Engineer: The target is a histidine kinase/HSP90-like ATPase domain-containing protein from Actinoplanes, possibly just one domain of it, and the binder is a nanobody.

The target sequence is: MTPVLMRQWTIDDVHDLRILRAGLREEIVDADLFDPIAVVATEFATNVLRHGTPPATVRLLAEPGRLIVDVSDQDLVGEPQFGLRPRPMGEGGLGLFLVDTFAADCGWYRTERAKHTWASFPAPQ

The starting design is: QVQLQESGGGLVQAGGSLRLSCAASGNPRAIRVLGWYRQAPGKEREFVAAISYPGNTAYADSVKGRFTISRDNAKNTVYLQMNSLKPEDTAVYYCASLIGDYWGQGTQVTVSS

How does it sit on the target?

Analyst: All the structures and outcomes here come from computation, not from experiment. Residues are numbered sequentially along each chain, without an antibody numbering scheme.

The nanobody lies against a helical surface. In CDR1, Arg32 forms salt bridges with the target's Asp32 and Asp35, Val33 rests on Asp35 and Val39, and Arg29 touches Ala31. Framework residues Phe47, Ala60 and Asp61 gather around the target's Phe97. In CDR2, Ser52 meets the target's Phe102, Ala58 lies against Leu98 and Thr101, and Thr57 makes a backbone hydrogen bond to Thr101. In CDR3, the binder's Leu98 contacts the target's Val39 and Leu98, while Ile99 reaches Phe34 and Ala38.

Engineer: With Ile31→Phe in CDR1, does the binder still hold onto the target as well as before?

Analyst: No, it is predicted to hold on less well. Neither side chain makes a steady contact with the target, but the variant adopts a different pose. The bulkier ring may disturb the loop that presents the binder's Arg32 and Val33. Ile31 stays.

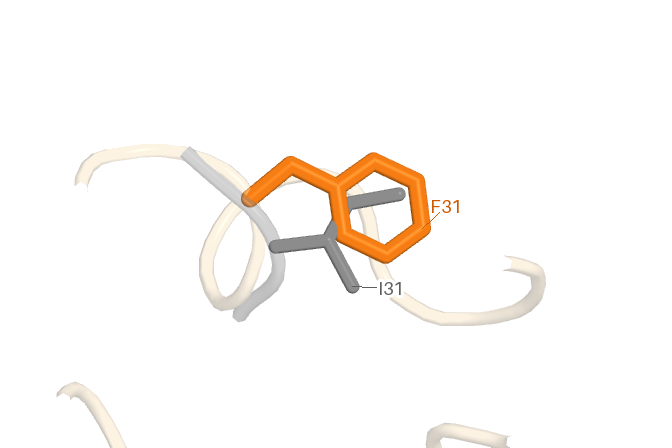
Close-up of Ile31→Phe with the old binder laid onto the new pose, the old side chain in gray and the new in orange; target residues, blue in these views, are too distant to appear. Throughout, dashed lines are the polar contacts of just the one model drawn; the text goes by what most predictions agree on, which may be fewer bonds.

Engineer: Rate Tyr59→Leu in CDR2: helps, hurts, or neutral?

Analyst: Neutral, by prediction. Tyrosine only grazes the target's Phe97, and leucine does the same. The ring and hydroxyl seem to add little to the interface, and the starting design remains the best so far.

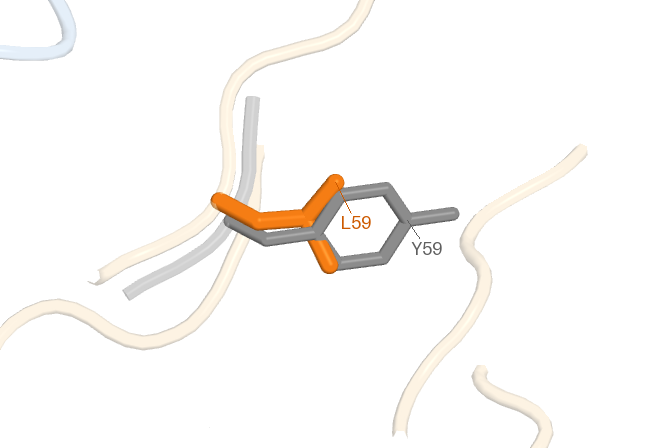
Close-up of Tyr59→Leu, with no target residue near enough to be drawn.

Engineer: Does Tyr59→Arg strengthen the binder's hold?

Analyst: No, predicted binding stays roughly where it was. Arginine also just brushes the target's Phe97. With aromatic, aliphatic and charged side chains faring alike, this position probably lies at the edge of the interface. Tyr59 is kept.

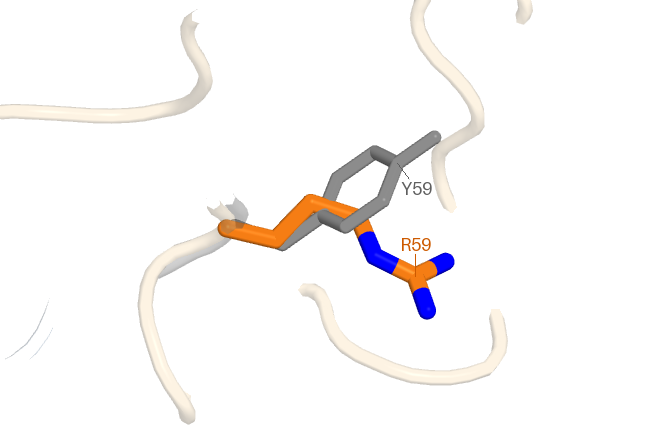
Close-up of Tyr59→Arg, with no target residue in drawing range.

Engineer: How does Val33→Thr in CDR1 compare with the best design so far?

Analyst: It probably underperforms. Valine lies against the target's Asp35 and Val39, whereas threonine keeps only Val39. Elsewhere, the binder's Arg29 settles against the target's Arg25, and Ile99 gains a backbone hydrogen bond to the target's Arg21, but these do not compensate. Threonine has nearly valine's shape with a hydroxyl in place of a methyl, so the spot seems to prefer a nonpolar surface. Val33 stays.

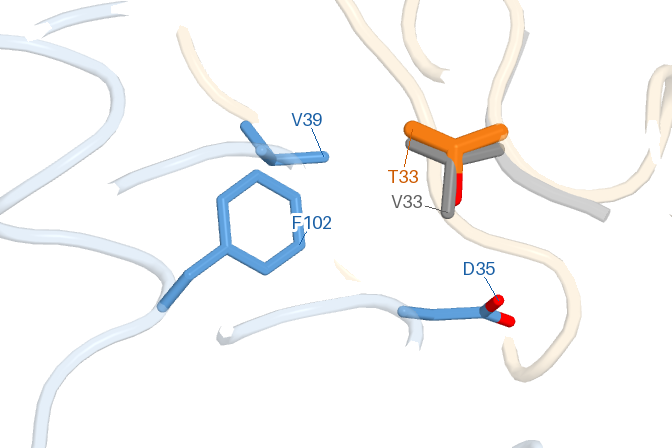
Close-up of Val33→Thr with the target's Asp35, Val39 and Phe102.

Engineer: Does the Asp101→Ser variant, in CDR3, hold on as well as before?

Analyst: No, its predicted hold is far poorer, and it cannot be placed on the target with confidence. The aspartate makes only glancing contact with the target's Arg21, which hardly explains so large a loss. Its negative charge may complement that arginine from a distance, or it may support the shape of CDR3. The swap is dropped.

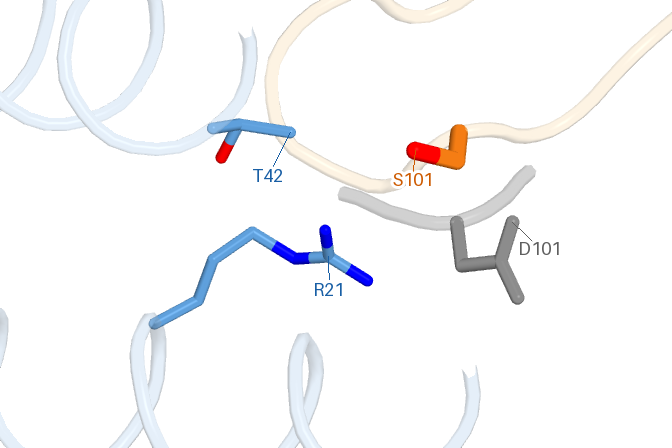
Close-up of Asp101→Ser with the target's Arg21 and Thr42.

Engineer: Does Arg29→Gly in CDR1 help, hurt, or make no difference?

Analyst: It makes little predicted difference. The arginine touches the target's Ala31 but also brings a positive charge close to the target's Arg25. Glycine merely skims Arg25, so losing a contact and relieving a repulsion may roughly cancel. Arg29 remains.

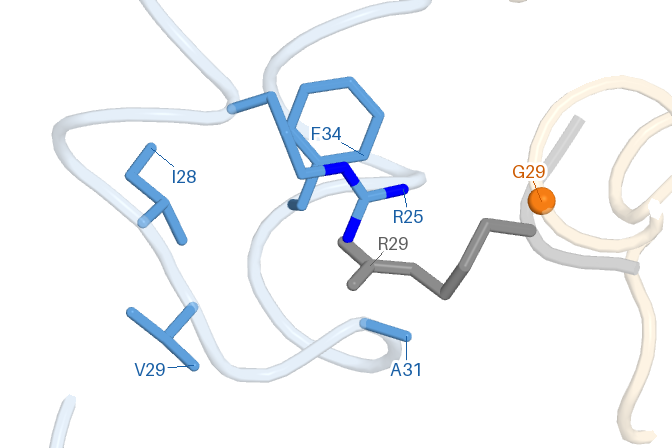
Close-up of Arg29→Gly with the target's Arg25, Ile28, Val29, Ala31 and Phe34.

Engineer: Does Ala58→Gly in CDR2 strengthen binding?

Analyst: No, predicted binding gets much weaker, and no reliable pose emerges. Alanine nestles against the target's Leu98 and Thr101. Glycine removes the methyl group and makes the backbone more flexible, and either change could undo a close fit. Ala58 is retained.

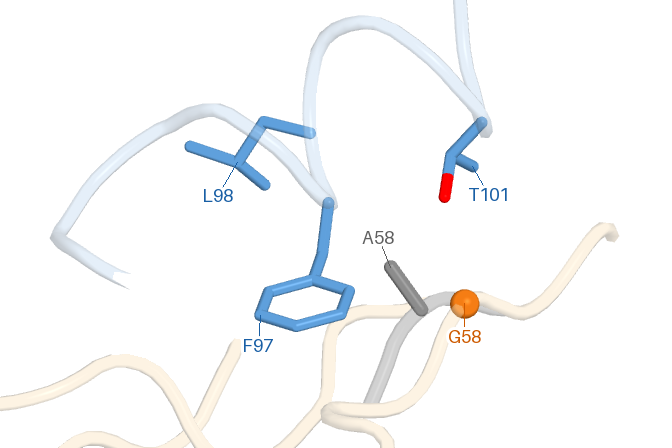
Close-up of Ala58→Gly with the target's Phe97, Leu98 and Thr101.

Engineer: Evaluate Ser52→Arg, also in CDR2, against the best design so far.

Analyst: It probably falls far short. Serine contacts the target's Phe102. Arginine keeps that contact, reaches Pro36 and hydrogen-bonds to the backbone of the target's Asp32, while the binder's Ile99 loses the target's Ala38. A long, charged side chain may be hard to accommodate beside those nonpolar rings, even with its added contacts. The starting design still leads.

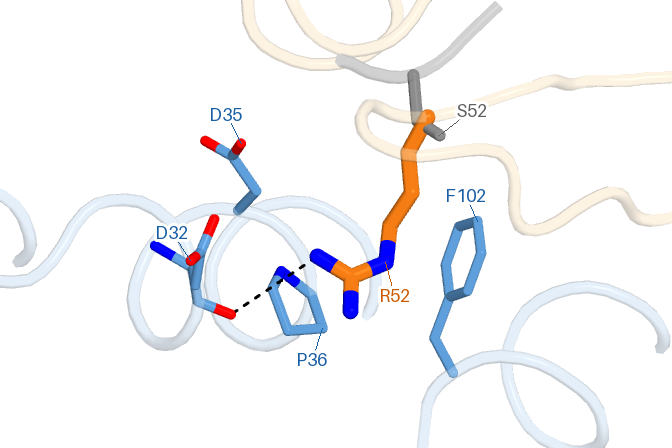
Close-up of Ser52→Arg with the target's Asp32, Asp35, Pro36 and Phe102.

Engineer: With Thr57→Pro in CDR2, does the binder hold on as well as before?

Analyst: Yes, and it is predicted to hold on even better. The backbone hydrogen bond to the target's Thr101 survives. Elsewhere, the binder's Arg29 gains a hydrogen bond to the backbone of the target's Val29, and Val33 now meets the target's Phe102. Proline restricts the backbone, so it may steady CDR2 in a shape that suits this surface. This variant becomes the best design so far.

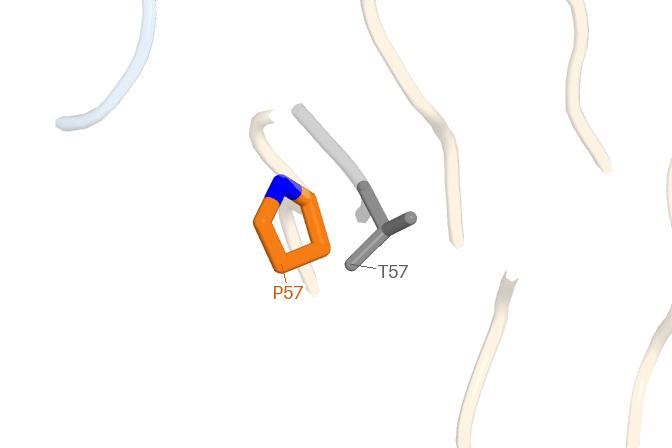
Close-up of Thr57→Pro, with no target residue close enough to show.

Engineer: On that design, how do you rate Pro54→His in CDR2?

Analyst: It hurts badly in the prediction. Pro54 has no steady contact with the target, and with histidine there the binder has no dependable placement, so contacts offer no explanation. The loop, as it stands in this design, may rely on the proline's rigidity. The swap is not carried forward.

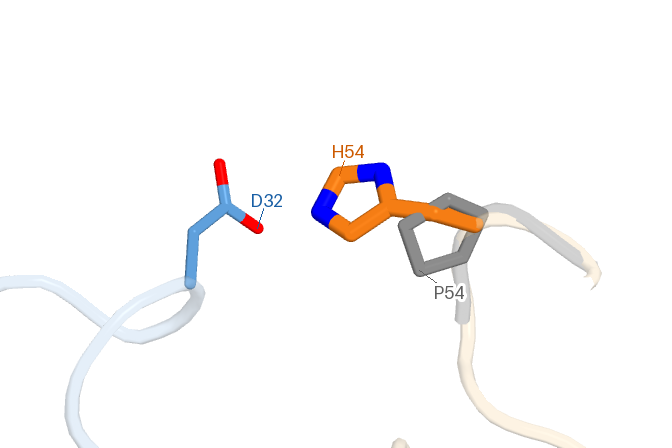
Close-up of Pro54→His with the target's Asp32, the variant laid onto the earlier design's pose.

Engineer: Does Leu98→Glu in the binder's CDR3 strengthen its hold?

Analyst: No, binding is expected to be far weaker, and the variant finds no convincing pose. The binder's leucine lies against the target's own Leu98. Glutamate would put a charge against that hydrophobic surface, where shedding its water is likely to be costly. The leucine stays.

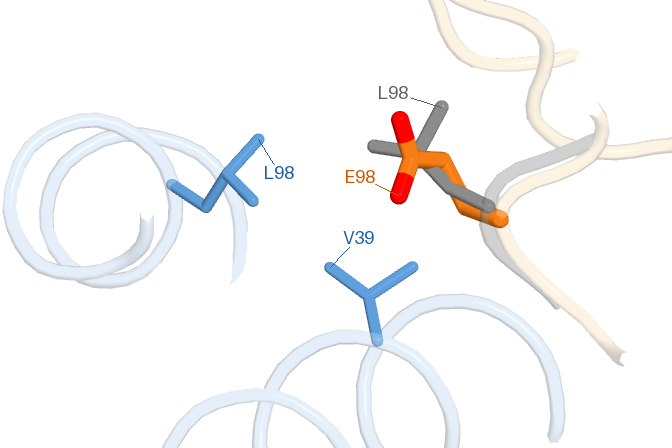
Close-up of the binder's Leu98→Glu with the target's Val39 and Leu98, the variant laid onto the earlier design's pose.

Engineer: How does Ser52→Leu measure up to the best design so far?

Analyst: It probably outperforms it. Like serine, leucine contacts the target's Phe102, but it offers the ring more nonpolar surface, without the length and charge of arginine. That is a plausible source of the gain, though the interface also rearranges. The binder's Ala58 now reaches Phe102 as Val33 leaves it, and framework Glu44 forms a salt bridge with the target's Arg50. The hydrogen bonds from Arg29 to the target's Val29 and from Pro57 to Thr101 are lost. The best design so far now carries Leu52 and Pro57.

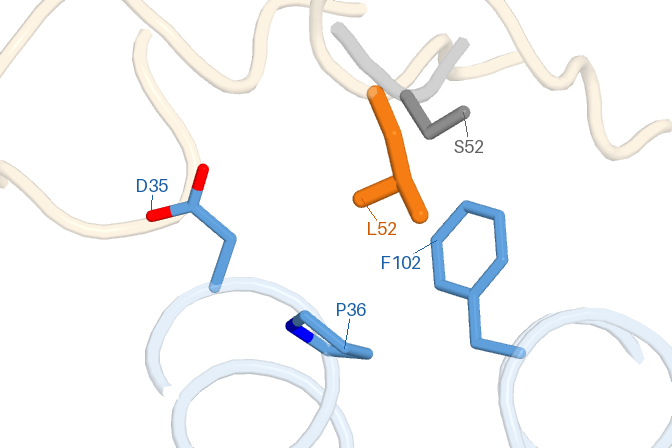
Close-up of Ser52→Leu with the target's Asp35, Pro36 and Phe102.

Engineer: Does the Asp101→Arg variant hold on as well as that design?

Analyst: No, it is predicted to hold on far less well. The aspartate lightly touches the target's Arg18 and Arg21. Arginine instead rests on Thr42 and brings its positive charge near the target's Arg50. The binder's Ile99 gains a contact with the target's Asp35, but Glu44 loses its salt bridge to Arg50. Since both serine and arginine fare badly, a negative charge probably matters beside this basic patch. Asp101 stays.

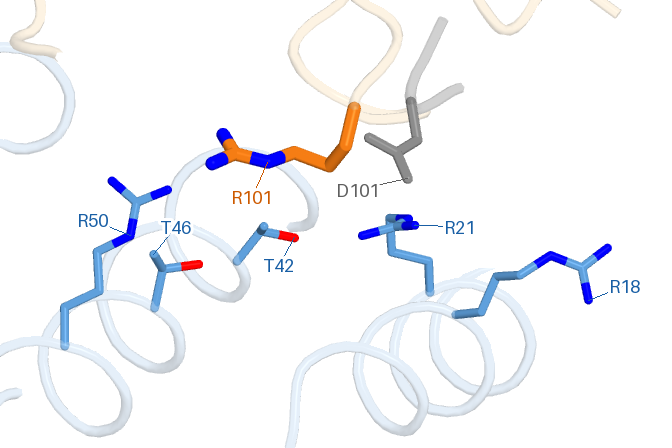
Close-up of Asp101→Arg with the target's Arg18, Arg21, Thr42, Thr46 and Arg50.

Engineer: Is Pro57→Met helpful, harmful, or neutral?

Analyst: Very harmful, as modelled. Both residues only skirt the target's Thr101 and Phe102. The binder's Asn56 even gains a contact with Phe102, and Ile99 with the target's Ala38 and Val39. The contacts do not account for the drop, but losing proline's constraint on the backbone might. Pro57 is kept.

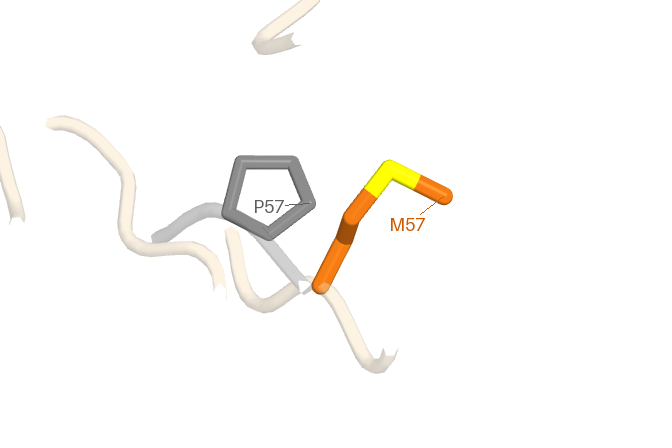
Close-up of Pro57→Met, with no target residue near enough to appear.

Engineer: Does Pro57→Tyr strengthen binding?

Analyst: No, computed binding gets much weaker. Tyrosine brushes the target's Thr101 and no longer reaches Phe102. The binder's Arg29, Leu52 and Ile99 pick up the target's Phe34, Pro36 and Arg21, respectively. However, the binder's Ala60 and Asp61 both come off the target's Phe97, and the Glu44 salt bridge disappears. Threonine, methionine and tyrosine all trail proline here, which suggests that backbone shape matters more than side-chain reach. The swap is set aside.

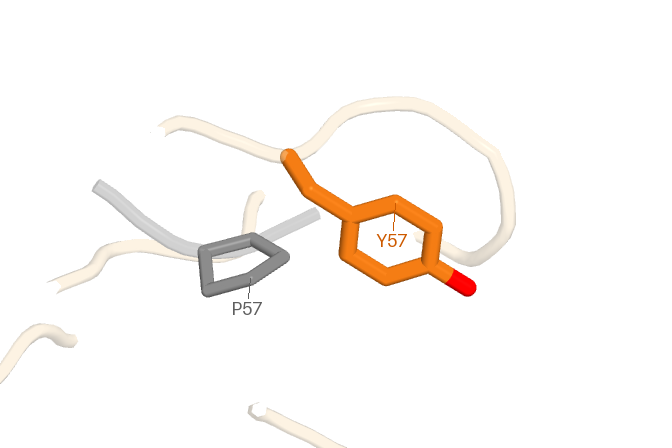
Close-up of Pro57→Tyr, with no target residue within drawing distance.

Engineer: Evaluate Pro54→His again, this time on the design with both Leu52 and Pro57.

Analyst: It probably outperforms that design. Proline has no steady target contact, whereas histidine now hydrogen-bonds to the target's Asp32, a natural partner for its ring NH. The salt bridge between the binder's Glu44 and the target's Arg50 is lost, so it appears dispensable. This same swap fares far worse with serine at position 52, and that residue is the only difference between the two backgrounds. Leu52 may seat CDR2 so that the histidine can reach its partner. The swap is carried forward.

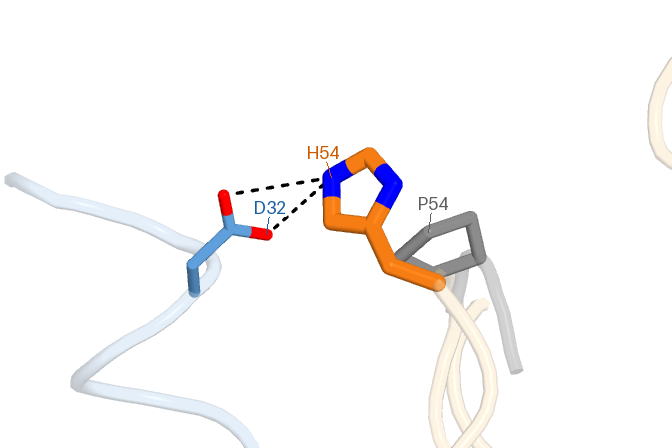
Close-up of Pro54→His with the target's Asp32.

Engineer: Which design is the best overall?

Analyst: The one combining Thr57→Pro, Ser52→Leu and Pro54→His, all in CDR2. It is predicted to bind far better than the starting design, and its interface is modelled with confidence.

Its sequence is: QVQLQESGGGLVQAGGSLRLSCAASGNPRAIRVLGWYRQAPGKEREFVAAILYHGNPAYADSVKGRFTISRDNAKNTVYLQMNSLKPEDTAVYYCASLIGDYWGQGTQVTVSS

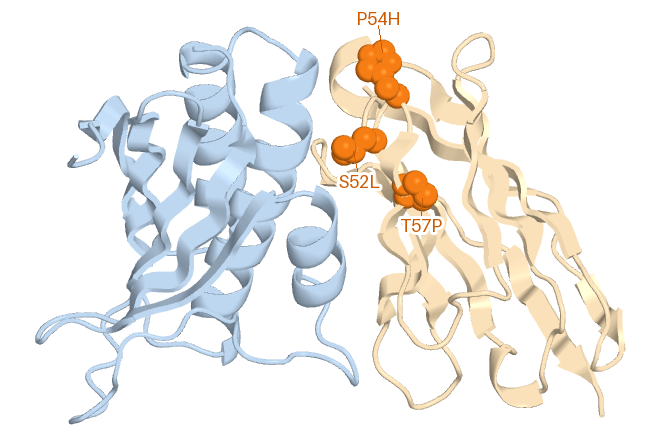
The whole final complex, with the target in pale blue, the binder in pale orange and the side chains that differ from the start as orange spheres.

Engineer: What does this target want from a binder?

Analyst: The predictions favor nonpolar side chains over its hydrophobic helical surface. The binder's Leu52 covers the target's Pro36 and Phe102, Ala58 fits against Leu98, Thr101 and Phe102, and Val33 and the binder's Leu98 share the target's Val39. The binder's Phe47, Ala60 and Asp61 surround the target's Phe97, and Ile99 meets Ala38 and bonds through its backbone to Arg21, though no swap tests those four positions.

Polar groups are favored where they complement the target. The binder's Arg32, also untested, pairs with the target's Asp32 and Asp35. His54 adds a hydrogen bond to Asp32, but helps only with Leu52 present. The binder's Asp101 is best left acidic, and proline is preferred at 57, probably for loop shape. Positions 29 and 59 tolerate the swaps tried without gaining from them.

The predictions argue against arginine at binder position 52, glutamate at 98, threonine at 33, glycine at 58, phenylalanine at 31, large side chains at 57, and removing or reversing the charge at 101.